Our starting design was a 69-residue helical minibinder, modelled against the UDP-N-acetylglucosamine transferase subunit ALG13 from the Candida/Lodderomyces clade.

The target sequence was: MSTVLVCTGATVTFKSLIDQILSVSFVQNLINTGVTKLIVQYGNEIKGNKHISQLFFESTIKKNQLVEHLNLEICTCNDNKQCITFTSSNFKIECFPFSPQIDQYIAQSDVVISHAGTGSIIDVLHQHKKLIVVVNQSLMDNHQEEIANEFVKNGYCLCAKCRDLCSDEFVKSLKLLLKEEAKLKHLKENDGRTLESIICEELTG

The binder began as: GAEEYARRLDRIVDRIRRRSREGLETNIEFRGNRGWPELLRRIADALPPGSPEQRRVRRQVDDLAREFE

Predicted starting complex, target first:
């Protein structure tokens, strides 16, 4: 039984990632690989009275006919309609806009697929979770690509382009992580020694 | 005096920024240490309250912290 978490970020809607991960092809690939739960952080972009991320999430579900193609049953929390769960006999999709307790979702996951935000990457790697970093092509940021590439080059995680998430190559990468056949480096515990030395050296002369 | 102390704080900010760009390990360390902005603000408290030096250092600390968010 395997759980995959997708973190799309909170402040701007990562439309291309949401479109890919809520496609029938992507979800069917997860099911065929043996994944039993998909958790989706779909974003918390708000303009005025409109929750942009939720509207895009809902329209994507409808556009892709995900519920119909996968015979999903919809369950919502009576006090929080932004949190939606889709279920079938052997598969579940849990969806929410953002959570101040994202670490709890990371902890229950076997593999995390994350946008290229450095804070999100570090949060996942600090828990020693397997990570695939996705670059946002519609919001292309050379700095994000450079940072993600450095994590990949140093062996901390894998990287994927958003347009390739339904590809056979991506499924192969996911299988390697789920079977624990990829050798990934762990973050060192942060003791603050470099920061401390800079401060001490300048203050003491 | 106060100007020399402020210049030391300026150099701390500059060194943190520079070292974070030089390598992934130091960037990870600095981003993961969430206490350093408050520590530097406390160190800046030794500058005269409301002085141009204190305001400059506090602004630089805040700007640097935003670069890591």
């Amino acid at each position: 039984m395997s759980t995959v978490l997708v973190c799309t970020g909170a402040t701007v809607t990562f439309k291309s990632l949401i479109d890919q991960i809520l496609s029938v092809s992507f979800v069917q690939n997860l099911i065929n690989t043996g994944v039993t739960k998909l958790i989706v952080q779909y974003g918390n972009e708000i303009k005025g009275n409109k929750h942009i991320s939720q509207l895009f999430f809902e329209s994507t579900i409808k556009k892709n006919q995900l519920v119909e193609h996968l015979n999903l049953e919809i369950c919502t929390c009576n006090d929080n309609k932004q949190c939606i769960t889709f279920t079938s006999s052997n598969f579940k999709i849990e969806c929410f806009p953002f959570s101040p307790q994202i670490d709890q979702y990371i902890a229950q996951s076997d593999v995390v697929i994350s946008h290229a935000g450095t804070g999100s990457i570090i949060d996942v790697l600090h828990q020693h979770k397997k990570l695939i970093v996705v670059v946002n092509q519609s919001l292309m940021d050379n700095h994000q690509e450079e940072i993600a590439n450095e994590f990949v080059k140093n062996g901390y995680c894998l990287c994927a382009k958003c347009r390739d998430l339904c590809s056979d190559e991506f499924v192969k990468s996911l299988k390697l992580l789920l079977k624990e056949e990829a050798k990934l480096k762990h973050l060192k515990e942060n003791d603050g020694r470099t920061l401390e030395s800079i401060i001490c050296e300048e203050l003491t002369g | 005096g106060a100007e020399e102390y402020a210049r030391r704080l300026d150099r701390i900010v500059d060194r943190i920024r520079r070292r974070s760009r030089e390598g992934l390990e130091t960037n990870i360390e600095f981003r993961g240490n969430r206490g350093w902005p408050e520590l530097l603000r406390r160190i800046a408290d030794a500058l005269p309250p409301g002085s141009p030096e204190q305001r400059r250092v506090r602004r630089q600390v805040d700007d640097l912290a935003r670069e890591f968010e």

Every structure here was computed, and every verdict on binding came from a prediction about the interface, never from a measurement.

The binder's first helix lay along the target's C-terminal helix. There, I12 and I16 covered a hydrophobic strip of target L195, I198, I199 and L203, while R11 and R15 paired with nearby target glutamates. From the second helix, L24 and I28 reached target F151, and E29 hydrogen-bonded to the target backbone from R193 to L195. The third helix brought W36, L40 and I43 onto the same strip. Each mutant was compared with its parent, the best design up to that point.

## Mutant 1

Together, L to R at position 24, I to V at 28 and N to M at 33 were predicted to be detrimental to binding. Binder L24 and I28 had flanked target F151, and N33 had rested on target L195. The mutant could not be placed reliably, but a charge and a shorter side chain plausibly made poorer partners for that aromatic ring.

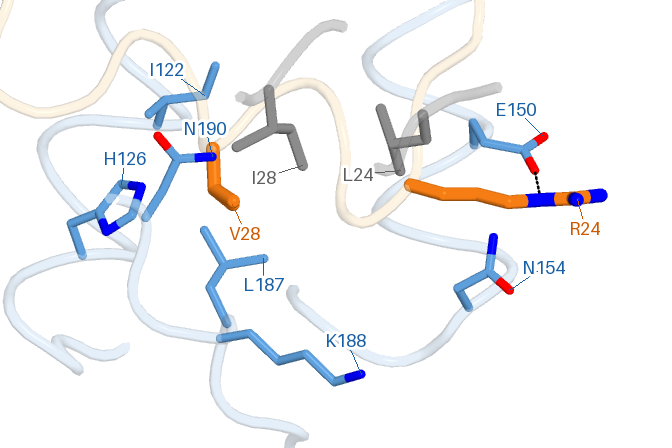
L to R at 24 and I to V at 28 near target E150, N154 and L187, with old side chains gray, new ones orange and target residues blue. Each close-up shows one of several predicted models, with close polar atoms joined by dashes; a bond that most other predictions lack is treated as absent in the text.

## Mutant 2

The computed effect of I to Q at position 16, L to I at 24 and E to P at 25 was strongly negative. Binder I16 had covered target L195 and I198, while L24 and E25 had met target Y156. No dependable pose emerged. A polar amide may have suited the strip badly, or proline may have distorted the second helix.

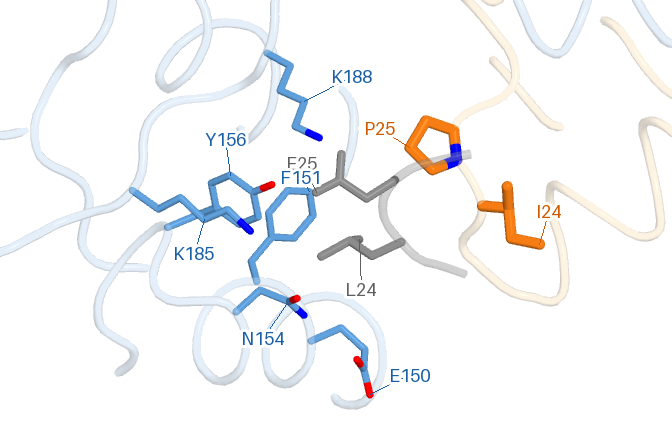
L to I at 24 and E to P at 25, laid onto the parent's pose near target F151 and Y156.

## Mutant 3

The prediction was that R to A at position 15, I to S at 16 and N to D at 33 greatly weakened binding. Binder R15 had formed salt bridges with target E201 and E202, and the other two had touched target L195. The new arrangement was uncertain, but alanine could not supply those bridges, and serine and aspartate seemed poor company for a leucine.

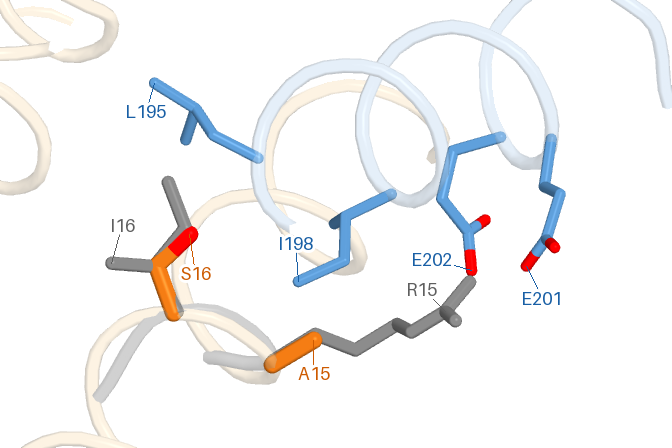
R to A at 15 and I to S at 16, laid onto the parent's pose beside target L195, I198, E201 and E202.

## Mutant 4

With Y to F at position 5, E to Q at 29 and G to A at 35, predicted affinity fell. Binder Y5 and G35 had made little or no contact, so my suspicion rested on E29. A neutral amide generally holds backbone NH groups less strongly than a carboxylate does, though there was no reliable pose to check this against.

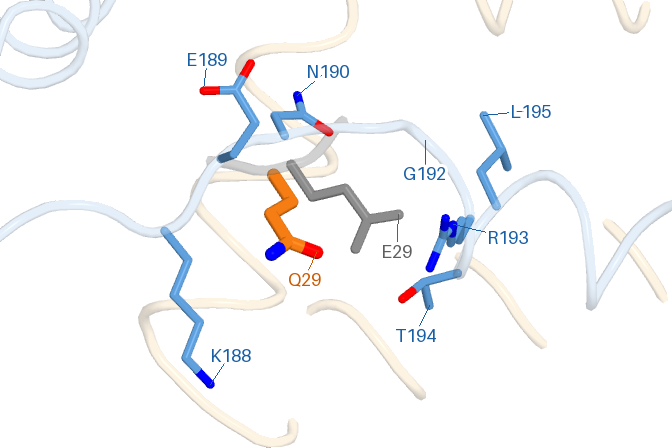
E to Q at 29, beside target N190, R193, T194 and L195.

## Mutant 5

According to the prediction, T to V at position 26, N to P at 27 and W to M at 36 made the binder far better at holding the target. T26 and N27 had only grazed the surface, whereas V26 settled on target L195 and P27 on target I147. M36 kept tryptophan's contact with target L195 and also reached I199. Elsewhere, binder R31 gained a salt bridge to target D123, while E29 lost its hydrogen bond to target R193.

Fuller hydrophobic coverage probably helped, although no single mutation could be credited. This mutant became the parent, carrying all three forward.

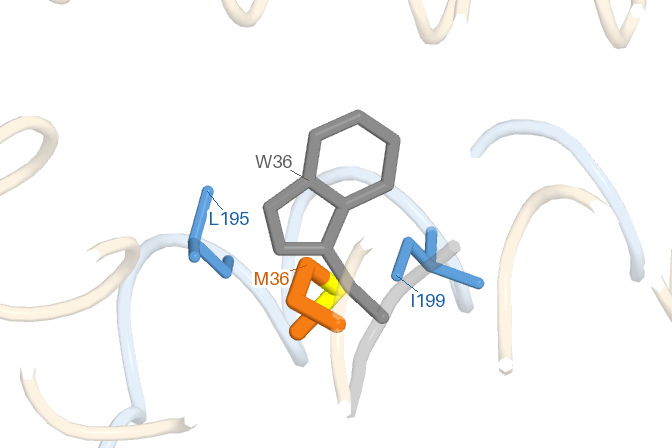
W to M at 36, beside target L195 and I199.

## Mutant 6

Relative to this new parent, R to L at position 11, R to H at 21 and R to S at 31 were expected to be highly detrimental to binding. These arginines had met target E202, H143 and D123, respectively. The mutant's placement was unresolved, but giving up two salt bridges to acidic target residues was a likely cost.

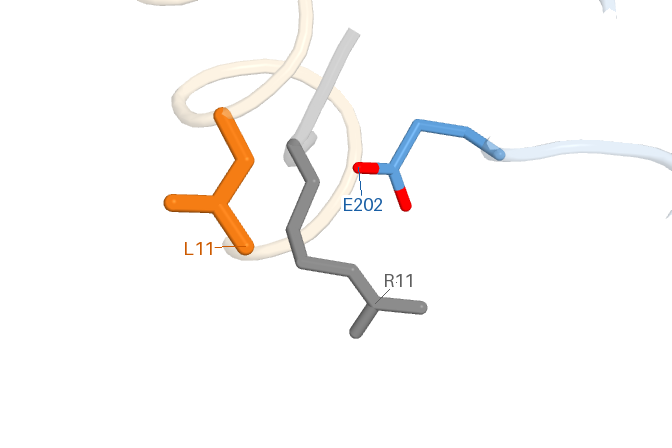
R to L at 11, laid onto the parent's pose beside target E202.

## Mutant 7

The modelled effect of F to I at position 30 was strongly negative. The phenyl ring had lain against target L195, but isoleucine merely brushed target T194, and binder E69 lost its backbone hydrogen bond to target G119. This lone mutation suggested that being hydrophobic was not enough here, and that reach and shape mattered too.

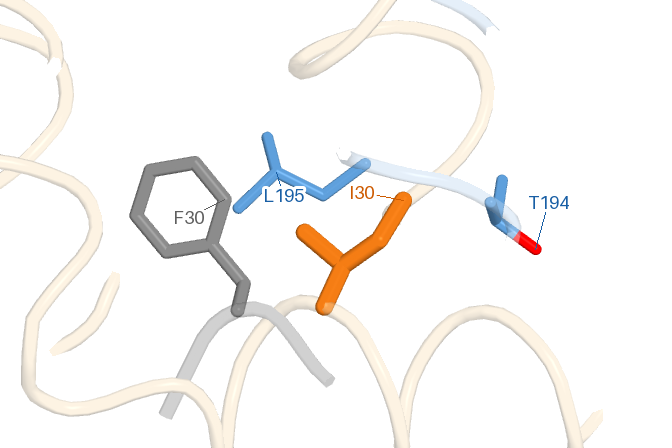
F to I at 30, beside target T194 and L195.

## Mutant 8

L to K at position 9, V to L at 26 and E to K at 29 were predicted to weaken binding sharply. Binder L9 had been peripheral, and V26 had touched target L195. With no trustworthy pose, I suspected the charge reversal most, since lysine's side chain could not accept the hydrogen bonds that E29 took from target T194 and L195.

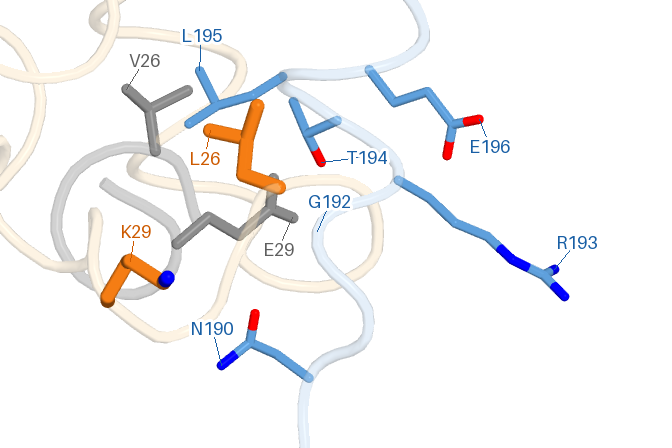
E to K at 29 and V to L at 26, laid onto the parent's pose near target T194 and L195.

## Mutant 9

With R to F at position 19, P to F at 27 and F to W at 30, computed affinity fell steeply. F19 gained contacts with target H143, E146, I147 and E150, and W30 stayed on target L195, but F27 only skimmed target I147. Binder I16 and L40 also slipped off target I198 and I199. The new contacts apparently did not compensate for those lost.

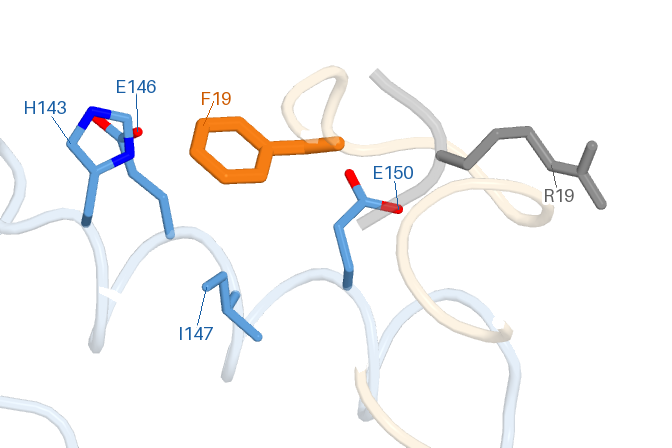
R to F at 19 near target H143, E146, I147 and E150, with the parent laid onto the new pose.

## Mutant 10

In the model, S to T at position 20, F to Y at 68 and E to N at 69 made the binder far worse at holding the target. Position 20 had contributed little contact. F68 had leaned on target I147, whereas Y68 lay against target T118 and made a backbone hydrogen bond to target G119, a link N69 lacked. The added hydroxyl may have drawn the ring off its nonpolar partner.

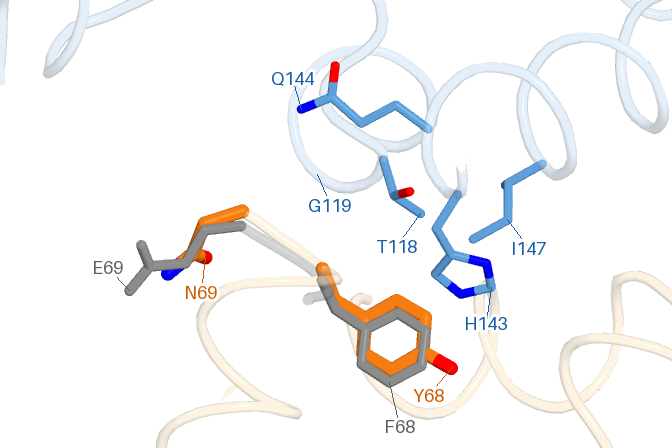
F to Y at 68 and E to N at 69, near target T118, G119 and I147.

## Mutant 11

M to L at position 36 was predicted to be very damaging to binding. Methionine had spanned target L195 and I199, and with leucine no convincing complex appeared. The two are similar in size and both nonpolar, so I inferred that a flexible, unbranched chain fitted this spot better than a branched one.

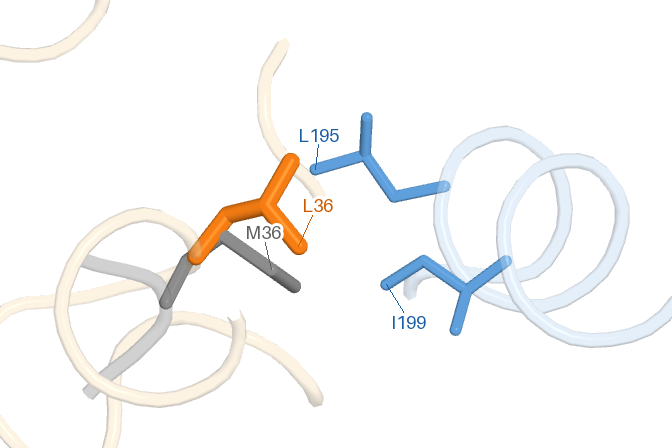
M to L at 36, laid onto the parent's pose beside target L195 and I199.

## Mutant 12

The predicted effect of L to M at position 9, R to H at 15 and E to W at 29 was strongly negative. The new contacts could not be read with confidence. Histidine, shorter and mostly neutral, probably could not bridge to target E201 and E202, and tryptophan offered no acceptor for target T194 and L195. Binder L9 had scarcely reached the interface.

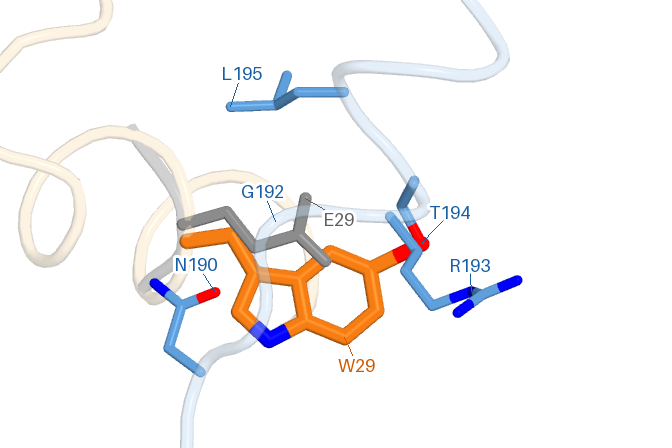
E to W at 29, near target N190, G192, T194 and L195.

## Mutant 13

R to G at position 11, E to S at 67 and F to P at 68 were expected to weaken binding greatly. R11 had paired with target E202, F68 had touched target I147, and E67 had been marginal. No clear pose resulted. Besides removing those side chains, glycine and proline may have frayed the binder's first and fourth helices.

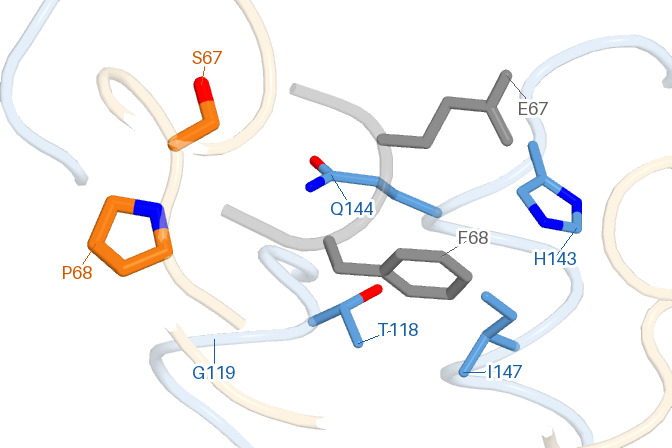
F to P at 68 and E to S at 67, laid onto the parent's pose near target H143, Q144 and I147.

## Mutant 14

With L to V at position 40, modelled affinity dropped a long way. Leucine had reached target I199, and the mutant had no well-defined placement. Valine is shorter and less comfortable in a helix, so the cost could have arisen either at the interface or within the binder's own fold.

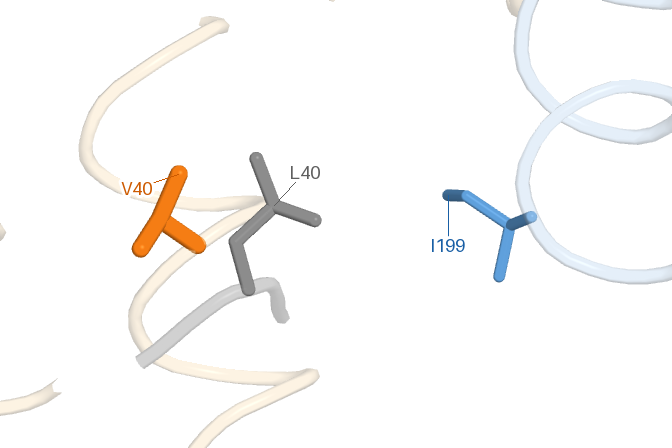
L to V at 40, laid onto the parent's pose beside target I199.

## Mutant 15

By the prediction, L to M at position 24, E to D at 29 and E to D at 69 left the binder much worse at holding the target. L24 had sat against target F151, and the backbone of E69 had bonded to target G119. The new pose was uncertain. D29 kept the charge but, being one carbon shorter, may have fallen short of target T194 and L195.

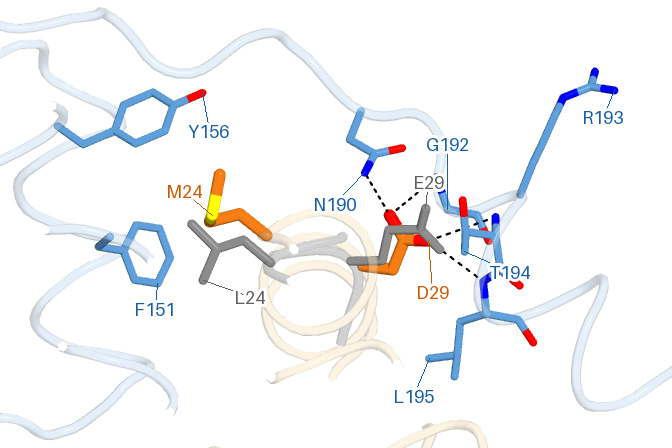
E to D at 29 and L to M at 24, with target F151, Y156, T194 and L195.

## Mutant 16

R to K at position 8, R to P at 21 and P to R at 27 were computed to be detrimental to binding. K8 kept a hydrogen bond to the backbone of target L203. However, P21 gave up target H143, R27 hardly reached target I147, and binder I16 and L40 lost contacts on the strip. As with phenylalanine earlier, a larger residue at 27 seemed to fit less snugly than proline.

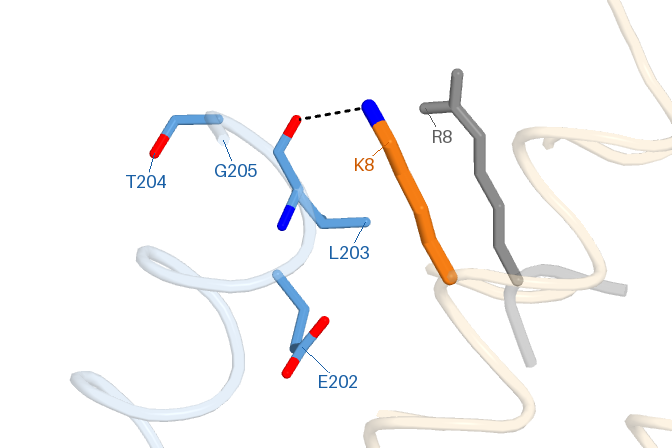
R to K at 8, beside target E202 and L203.

## Mutant 17

The predicted effect of I to L at position 43 was positive. Both side chains rested on target L203. Elsewhere, binder E69 gained a backbone hydrogen bond to target T118, while L40 lost contact with target I199. These changes did not clearly explain the gain, though leucine's greater preference for helices may have contributed. This mutant became the parent.

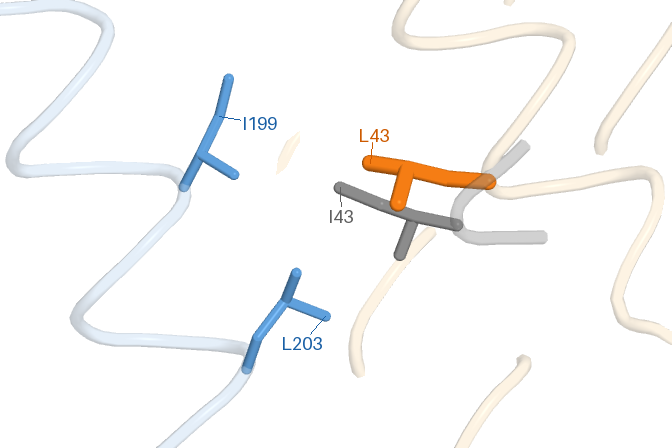
I to L at 43, beside target I199 and L203.

## Mutant 18

L to M at position 24, this time alone, was predicted to weaken binding severely. Leucine had nestled against target E150, F151 and Y156, whereas methionine only grazed target T194 and L195. Binder I28 also lost target L187, and R34 lost its salt bridges to target D103 and D123. Leucine's compact shape apparently helped keep the whole second helix seated.

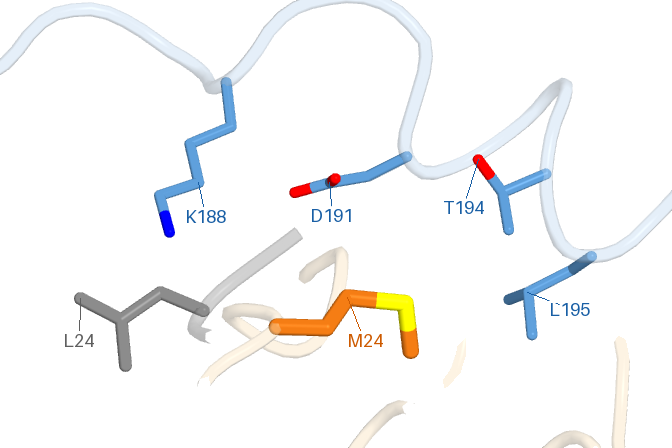
L to M at 24 near target D191, T194 and L195, with the parent laid onto the new pose.

## What the predictions favored

The best design was mutant 17, with the sequence: GAEEYARRLDRIVDRIRRRSREGLEVPIEFRGNRGMPELLRRLADALPPGSPEQRRVRRQVDDLAREFE

It carried T to V at position 26, N to P at 27, W to M at 36 and I to L at 43. Its interface was confidently modelled, and its predicted binding was far better than that of the starting design.

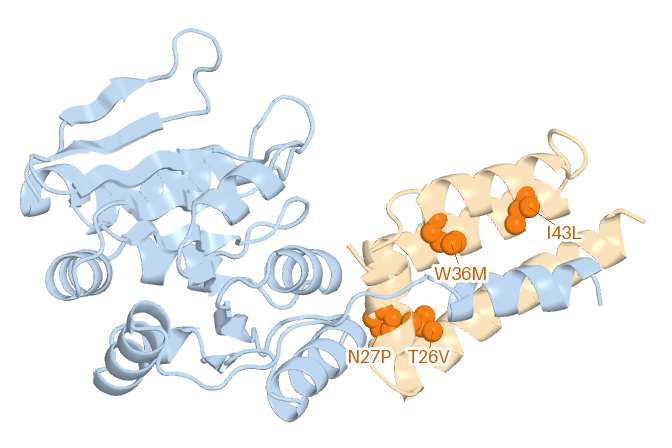
The whole final complex, with the target pale blue, the binder pale orange and side chains that differ from the start as orange spheres.

The predictions favored closely fitted nonpolar side chains on the target's strip from L195 to L203 and around its F151. Single mutations gave the clearest evidence, supporting binder leucines at 24, 40 and 43, phenylalanine at 30 and methionine at 36. Combined mutations pointed, less firmly, to isoleucine at 16 and 28, valine at 26 and proline at 27. They also favored glutamate at 29 against the target backbone, and arginines at 11, 15 and 31 opposite target acids.

The changes to avoid, on these predictions, were putting polar groups on the hydrophobic patches, removing those arginines and replacing E29. Even conservative swaps needed care: methionine was preferred to leucine at 36, yet leucine was preferred to methionine at 24, so each site seemed to call for a particular shape.